The target was the UPF0235 protein HVN35_01075 from Methanobacteriaceae.

Target sequence: MNRVQSTAKGITVNIEVSPNSSKFQITGYNQWRQTLEVKIKAPPSKGKANKEIMKEFSKLTGYETEIVSGHKSRRKTLRINGITEQSFVNILKKLKIDL

Starting minibinder, 83 residues: GGEEEEEAEDEAEIRRMLREDLRFLRRFMASMSPAEQRRAARRMGRQYMRDLRRLFPSQDLRGIRRELRRSLRRILRELAAAQ

Modelled complex:
């Protein structure tokens, strides 16, 4: 489902990315920085890491994910189009991650 | 780029992160009591260094740790003065 438009449908989320891991994994949430902690398999090179992140978050949520800032940084902002905040929170709760 | 170039880029990123994070941490602590602020600064400072070691495992973080400690002491002093 790809609703990329000016309506307020979807969410943004800030993430911190640890590269060169053995598997993709959302490992926690930092309350004072308000960021998800994410491990990825790709090395820190910008193209591979960004592709893995968009693919894995789209697979996890069922919605299209794009990076809207931080393309060259370990800190990135994602937009997940079409998902509600509650659905995303529920997905994270299944992974034992509380926002 | 080479190894030296990657270290310089990582160090620059760490310092940008530190500046941003200190602003967030100050805001987060501003509503706490002074005793709570001191406890939060110690706990969150230790966690922050663990996070940086995870994000940047090959970086020498000793200078960053010293800067973090100095900055947290300054923030605590400034928050106390604003009471």
């Amino acid at each position: 489902m790809n609703r990329v438009q000016s309506t307020a449908k979807g969410i943004t989320v800030n993430i911190e990315v640890s590269p060169n891991s053995s598997k993709f994994q959302i490992t926690g949430y930092n309350q004072w920085r308000q960021t998800l902690e994410v491990k990825i398999k790709a090395p820190p090179s910008k193209g591979k890491a960004n592709k893995e992140i968009m693919k894995e978050f789209s697979k996890l949520t069922g919605y299209e994910t794009e990076i809207v800032s931080g393309h060259k940084s370990r800190r990135k902002t994602l937009r997940i189009n079409g998902i509600t905040e509650q659905s995303f929170v529920n997905i994270l709760k299944k992974l034992k991650i509380d926002l | 780029g080479g190894e030296e170039e990657e270290e310089a880029e990582d160090e620059a990123e760490i310092r940008r992160m530190l500046r941003e994070d200190l602003r967030f941490l100050r805001r987060f602590m501003a509503s706490m009591s002074p005793a709570e602020q001191r406890r939060a600064a110690r706990r969150m400072g230790r966690q922050y260094m663990r996070d940086l070691r995870r994000l940047f495992p090959s970086q020498d973080l000793r200078g960053i740790r010293r800067e973090l400690r100095r900055s947290l002491r300054r923030i605590l002093r400034e928050l106390a003065a604003a009471q």

All structures and effects on binding described here were computed, not measured.

In the first trial, modeling R54E destabilized the predicted complex. Arg54, in the binder's second helix, had formed a hydrogen bond with target Ser18 and a salt bridge with target Glu37, despite lying near the target's positive Arg33. The variant could not be placed reliably, but the charge reversal probably turned attraction to Glu37 into repulsion. The starting design remained the baseline.

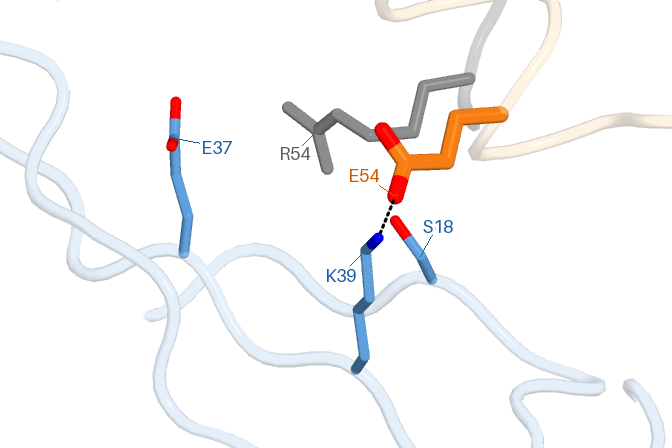
R54E is shown with the old side chain in gray, the new one in orange, and target Ser18, Glu37 and Lys39 in blue. The close-ups each come from a single predicted structure, whose polar contacts are dashed; the description keeps to bonds found in a majority of the models.

As a variant of the baseline, L55F was a weaker predicted binder and was dropped. Binder Leu55, also in the second helix, had rested against target Ser18 while its backbone hydrogen-bonded to target Arg74. With phenylalanine, the binding geometry became uncertain. A rigid aromatic ring may have fitted poorly where the backbone came so close to the target.

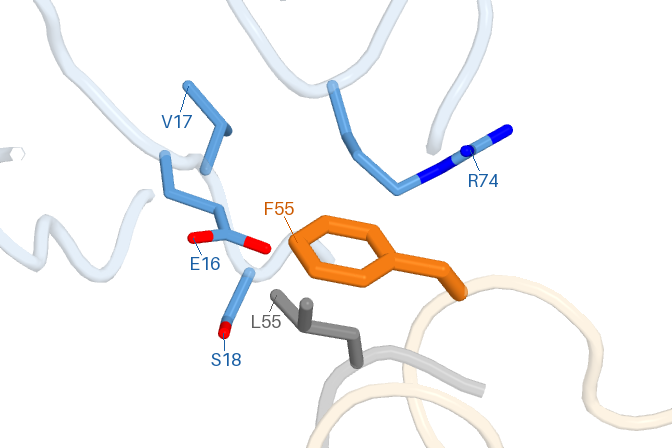
L55F is shown with target Glu16, Val17, Ser18 and Arg74.

Variant E13A/R54K was predicted to lower affinity sharply and was discarded. Glu13, in the binder's first helix, had hydrogen-bonded to target Ser73 and to the backbone of target Arg74, with which it also packed and formed a salt bridge. Alanine has no side-chain group for such bonds, while lysine at binder position 54 retained arginine's charge but not its shape. No dependable complex emerged, and the loss could not be divided between the mutations.

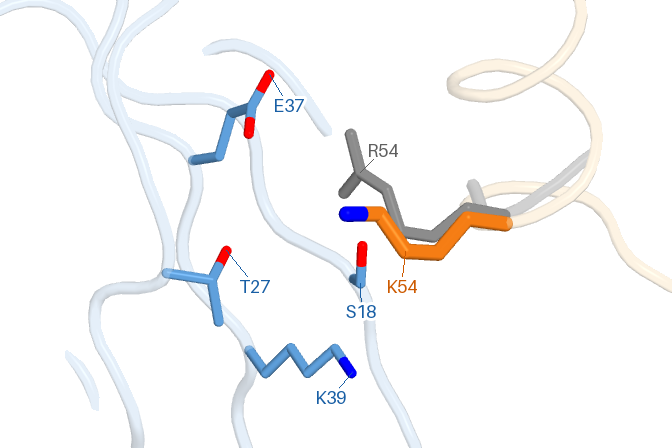
R54K is overlaid on the baseline pose beside target Ser18, Thr27, Glu37 and Lys39.

When D10E was modeled, the complex was essentially unaffected. Both aspartate and glutamate at this position in the binder's first helix formed a salt bridge with target Arg74, suggesting that the pairing could accommodate an extra methylene group. The baseline kept Asp10.

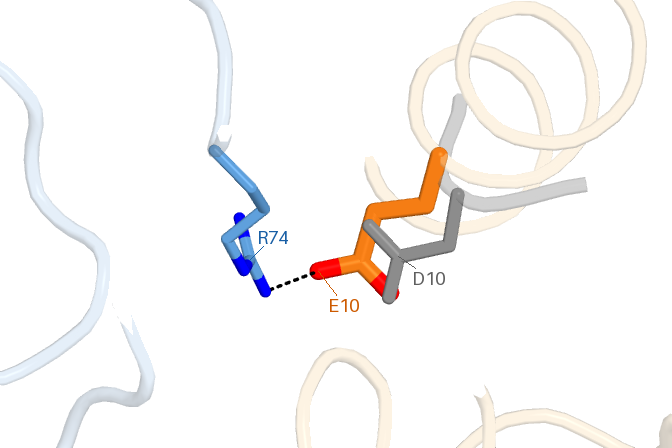
D10E is shown with target Arg74.

The F24L variant was predicted to be a much stronger binder and became the baseline. In the binder's first helix, Leu24 lay against target Trp32, as Phe24 had done. The gain came even though binder Glu20 lost its salt bridge to target Arg75. The contacts alone did not explain it, although a smaller aliphatic side chain may have fitted more easily against the broad indole ring.

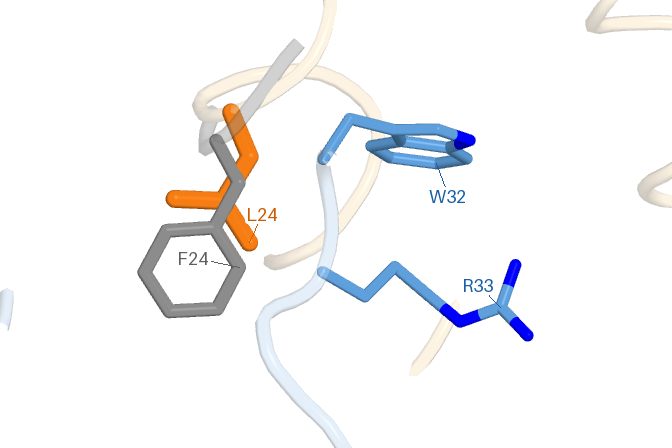
F24L is shown with target Trp32 and Arg33.

Variant M17Y/E20M was computed to be affinity-lowering and was not kept. In the first helix, binder Tyr17 preserved methionine's packing against target Arg75 and added hydrogen bonds to target Ser73 and the backbones of Arg74 and Arg75. Binder Glu20 had only grazed Arg75, and Met20 found no lasting partner. The new bonds may not have repaid the cost of burying polar groups, or removing an acid near this positive patch may have hurt.

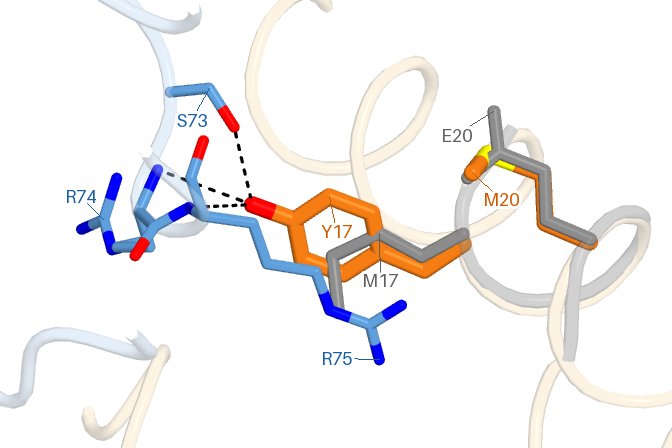
M17Y and E20M are shown with target Ser73, Arg74 and Arg75.

When E13N and F56Q were modeled together, the complex was greatly destabilized, and both were rejected. Binder Glu13 had held target Ser73 and the Arg74 backbone, while Phe56, in the loop after the binder's second helix, had leaned on Arg74. Neither replacement kept a persistent contact. The binder shifted, bringing its Asp21 against target Arg33 and its Phe28 against target Gln31. However, the salt bridges from binder Asp10 to target Arg74 and from binder Asp51 to target Arg33 broke, and binder Arg54 no longer packed against target Ser18. One or both original residues apparently helped to position the whole binder.

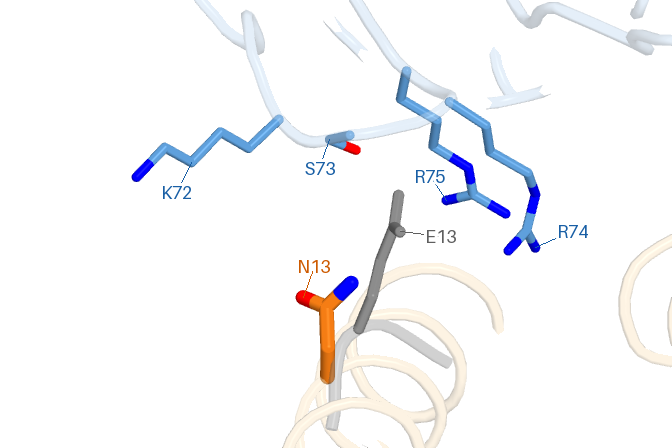
E13N is shown with target Lys72, Ser73, Arg74 and Arg75.

Relative to the baseline, L25E/M44Y was a far weaker predicted binder and was set aside. Binder Leu25 and Met44, from the first and second helices respectively, had both pressed against target Trp32. The variant had no well-defined placement. A charge in this hydrophobic cluster, a bulkier ring, or both could have been responsible.

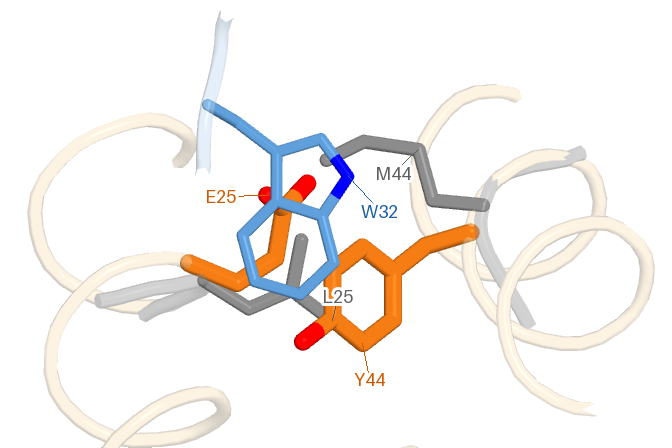
L25E and M44Y are overlaid on the baseline pose beside target Trp32.

Variant L24V was predicted to be roughly affinity-preserving. Binder Val24 still packed against target Trp32. Together with F24L, this suggested that the position suited an aliphatic side chain smaller than phenylalanine, with some freedom in its shape. Leu24 stayed in the baseline.

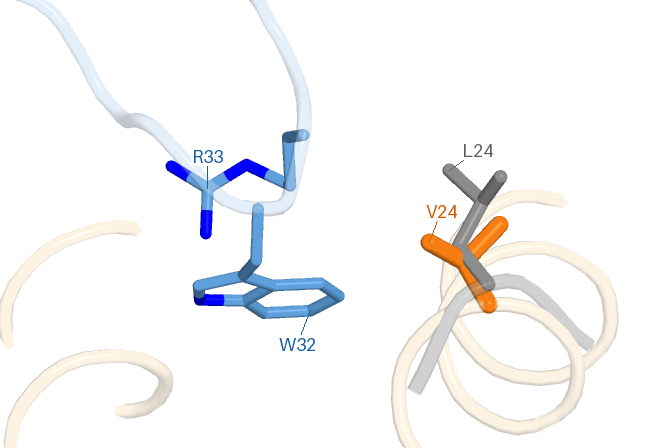
L24V is shown with target Trp32 and Arg33.

When D21L was modeled, the complex was severely destabilized, so the aspartate was retained. Binder Asp21, in the first helix, had linked two parts of the target by lying against Trp32 and forming a salt bridge with Arg75. The leucine variant could not be positioned with confidence. Although leucine might seem a natural neighbor for tryptophan, it probably could not compensate for the missing charge pair.

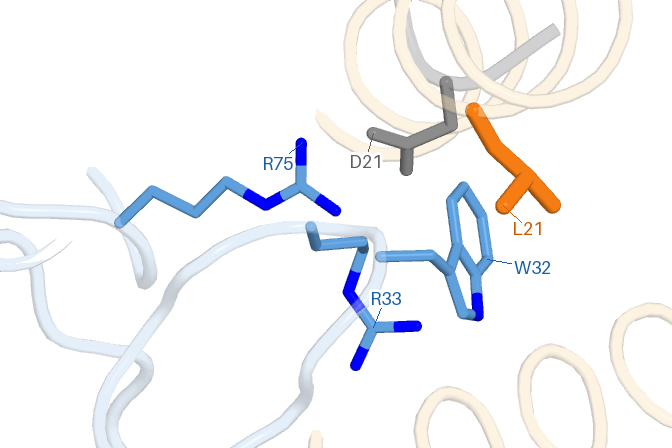
D21L is overlaid on the baseline pose beside target Trp32, Arg33 and Arg75.

As a variant of the baseline, L55M was a stronger predicted binder, and it was carried forward with F24L. Binder Leu55 had by then been packing against target Glu16, Val17 and Arg74. Met55 gave up Val17 but kept the others, along with the backbone hydrogen bond to Arg74. Next to it, binder Arg54 lost both its salt bridge to target Glu37 and its unfavorable approach to target Arg33. Flexible, unbranched methionine may have followed this surface better than leucine or phenylalanine, although no new contact accounted for the gain.

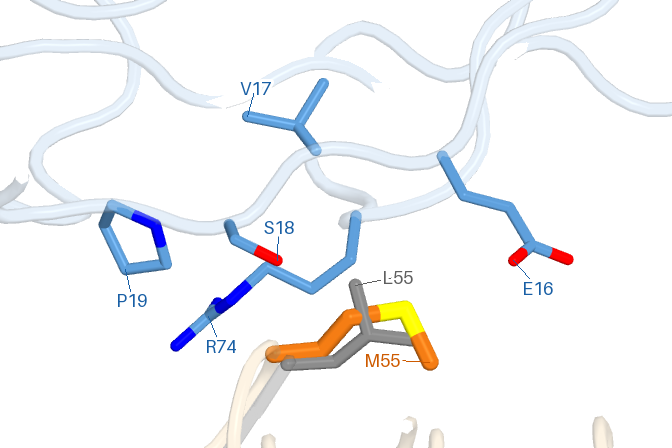
L55M is shown with target Glu16, Val17, Ser18, Pro19 and Arg74.

Variant E13Q/M55R was predicted to be strongly affinity-lowering and was not adopted. Glutamine removed the charge from binder Glu13, the partner of target Ser73 and Arg74. Arginine put a positive charge where binder Met55 had touched target Glu16 and Arg74. Either change could have been unwelcome near Arg74, but without a trustworthy structure the cause remained open.

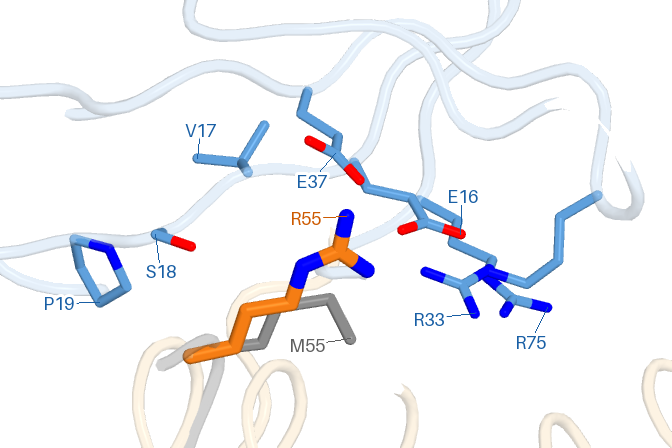
M55R is overlaid on the baseline pose among target residues including Glu16, Arg33, Glu37 and Arg75.

Modeling E13Y greatly destabilized the predicted complex, and the baseline stood. Binder Glu13 had fitted against target Ser73 and hydrogen-bonded to it and to the Arg74 backbone, whereas the tyrosine variant found no convincing binding mode. This single mutation isolated the sensitivity of position 13, where a large neutral ring was apparently a poor substitute for a carboxylate.

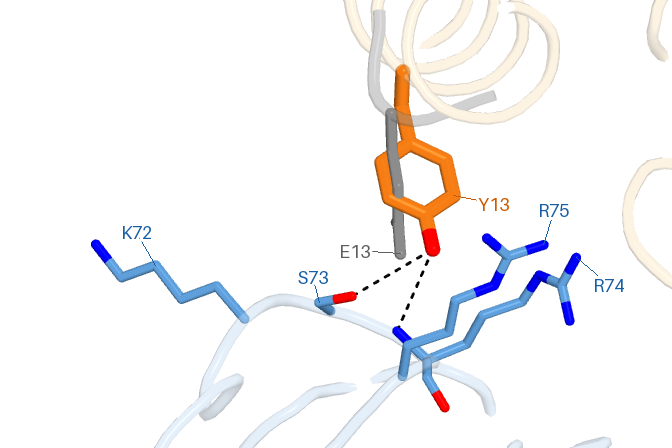
E13Y is shown with target Lys72, Ser73, Arg74 and Arg75.

The L18F/R54E variant was predicted to bind more strongly and became the baseline. Neither leucine nor phenylalanine at position 18, in the binder's first helix, engaged the target consistently. Binder Arg54 had only brushed target Ser18, Pro19, Glu37 and Lys39, and Glu54 brushed all of these but Glu37. R54E had been unfavorable in the first trial, but the salt bridge to Glu37 had since disappeared with L55M, so the reversal may have become less costly. Phe18 might also have altered the binder's internal packing. The contacts did not explain the improvement, and neither mutation could be credited alone.

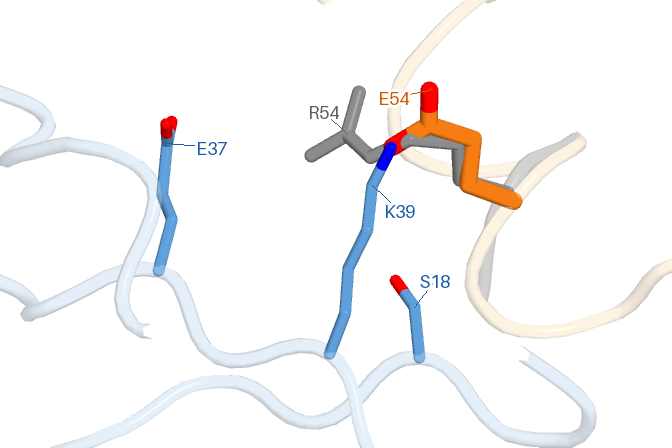
R54E is shown with target Ser18, Glu37 and Lys39.

Variant E13N/F56Y was computed to lower affinity and was dropped. Binder Asn13 hydrogen-bonded to the backbone of target Lys72 in place of glutamate's bonds to Ser73 and Arg74, while binder Tyr56 stayed against target Arg74. New packing of binder Glu9 with target Lys72 and of binder Tyr48 with target Arg33 did not rescue the design. The loss was milder than with E13N/F56Q, hinting that an aromatic ring at position 56 was useful, although the baselines differed.

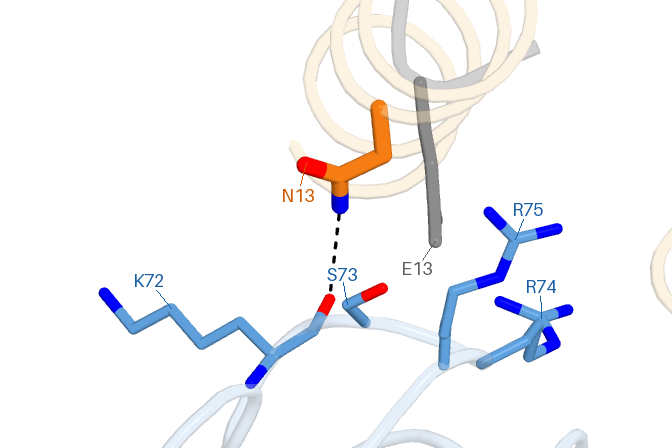
E13N is shown beside the target stretch from Lys72 to Arg75.

When L25R and M44K were modeled together, the complex was heavily destabilized, and neither was kept. Both mutations replaced hydrophobic binder residues touching target Trp32 with positive ones, and no reliable arrangement was found. Cations can interact favorably with an indole ring, but here the cost of burying charge, perhaps with repulsion from target Arg33, probably dominated.

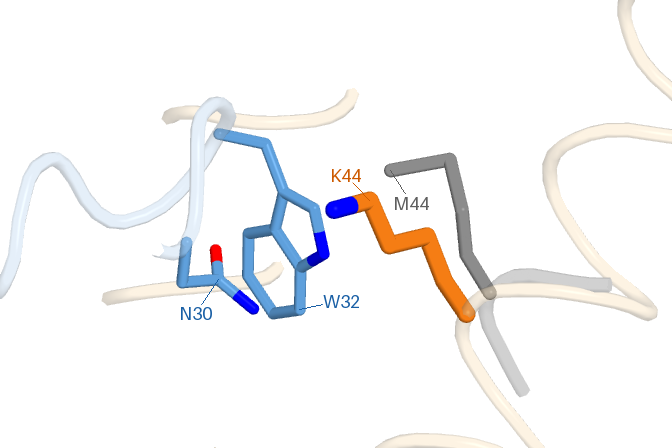
M44K is overlaid on the baseline pose beside target Asn30 and Trp32.

As a variant of the baseline, M44W was a much weaker predicted binder and was rejected. Binder Trp44 still met target Trp32, but binder Leu25 and Tyr48 lost their packing against that ring, and binder Met55 lost its packing against target Glu16. The large side chain seemed to crowd out its neighbors, implying that size mattered here as well as hydrophobicity.

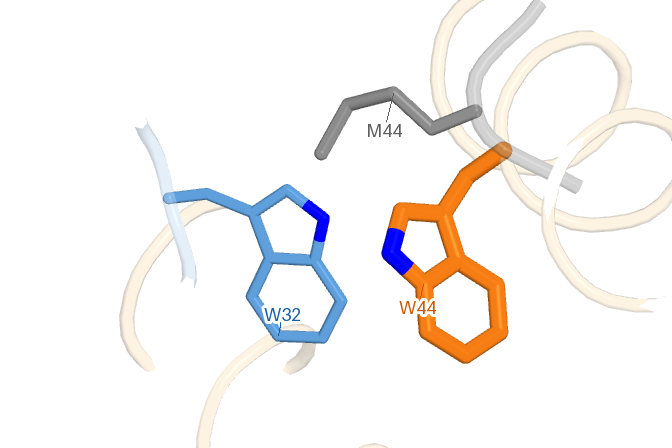
M44W is shown with target Trp32.

The best design combined L18F, F24L, R54E and L55M. It had a confidently modeled interface and was predicted to bind far better than the starting design.

Final sequence: GGEEEEEAEDEAEIRRMFREDLRLLRRFMASMSPAEQRRAARRMGRQYMRDLREMFPSQDLRGIRRELRRSLRRILRELAAAQ

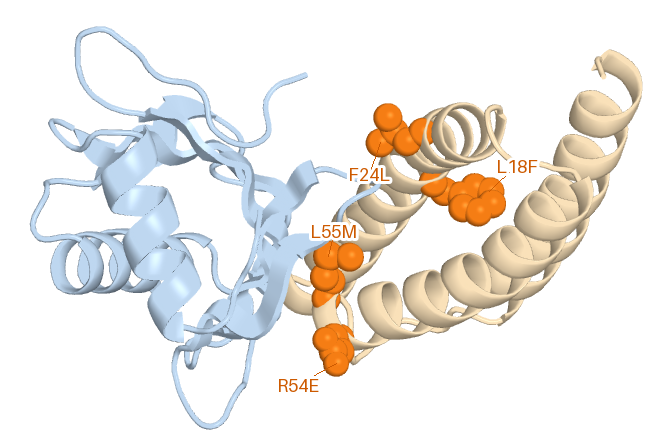
The final complex is shown with the target in pale blue, the binder in pale orange, and the side chains that differ from the start as orange spheres.

Overall, the predictions favored a binder that surrounded target Trp32 with hydrophobic side chains, supplied here by Leu24, Leu25, Phe28, Met44 and Tyr48. Moderate size was preferred at two of these positions: leucine or valine over phenylalanine at 24, and methionine over tryptophan at 44. Along the target's Ser73 to Arg75 stretch, they favored acidic binder residues: aspartate or glutamate at 10, glutamate at 13 and aspartate at 21. Binder Met17, a flexible Met55 and probably an aromatic residue at 56 provided packing against the arginines of that stretch. Salt bridges from binder Glu9 to target Lys46 and from binder Asp51 to target Arg33, and packing of binder Pro57 against target Pro19, completed the interface but were not tested by mutation.

The predictions disfavored replacing binder Glu13 or Asp21 with neutral residues, introducing charges or oversized rings around target Trp32, and placing phenylalanine at binder position 55. The preference at binder position 54 appeared to depend on context, since glutamate was accepted only alongside Phe18 and after the original arginine had lost its salt bridge.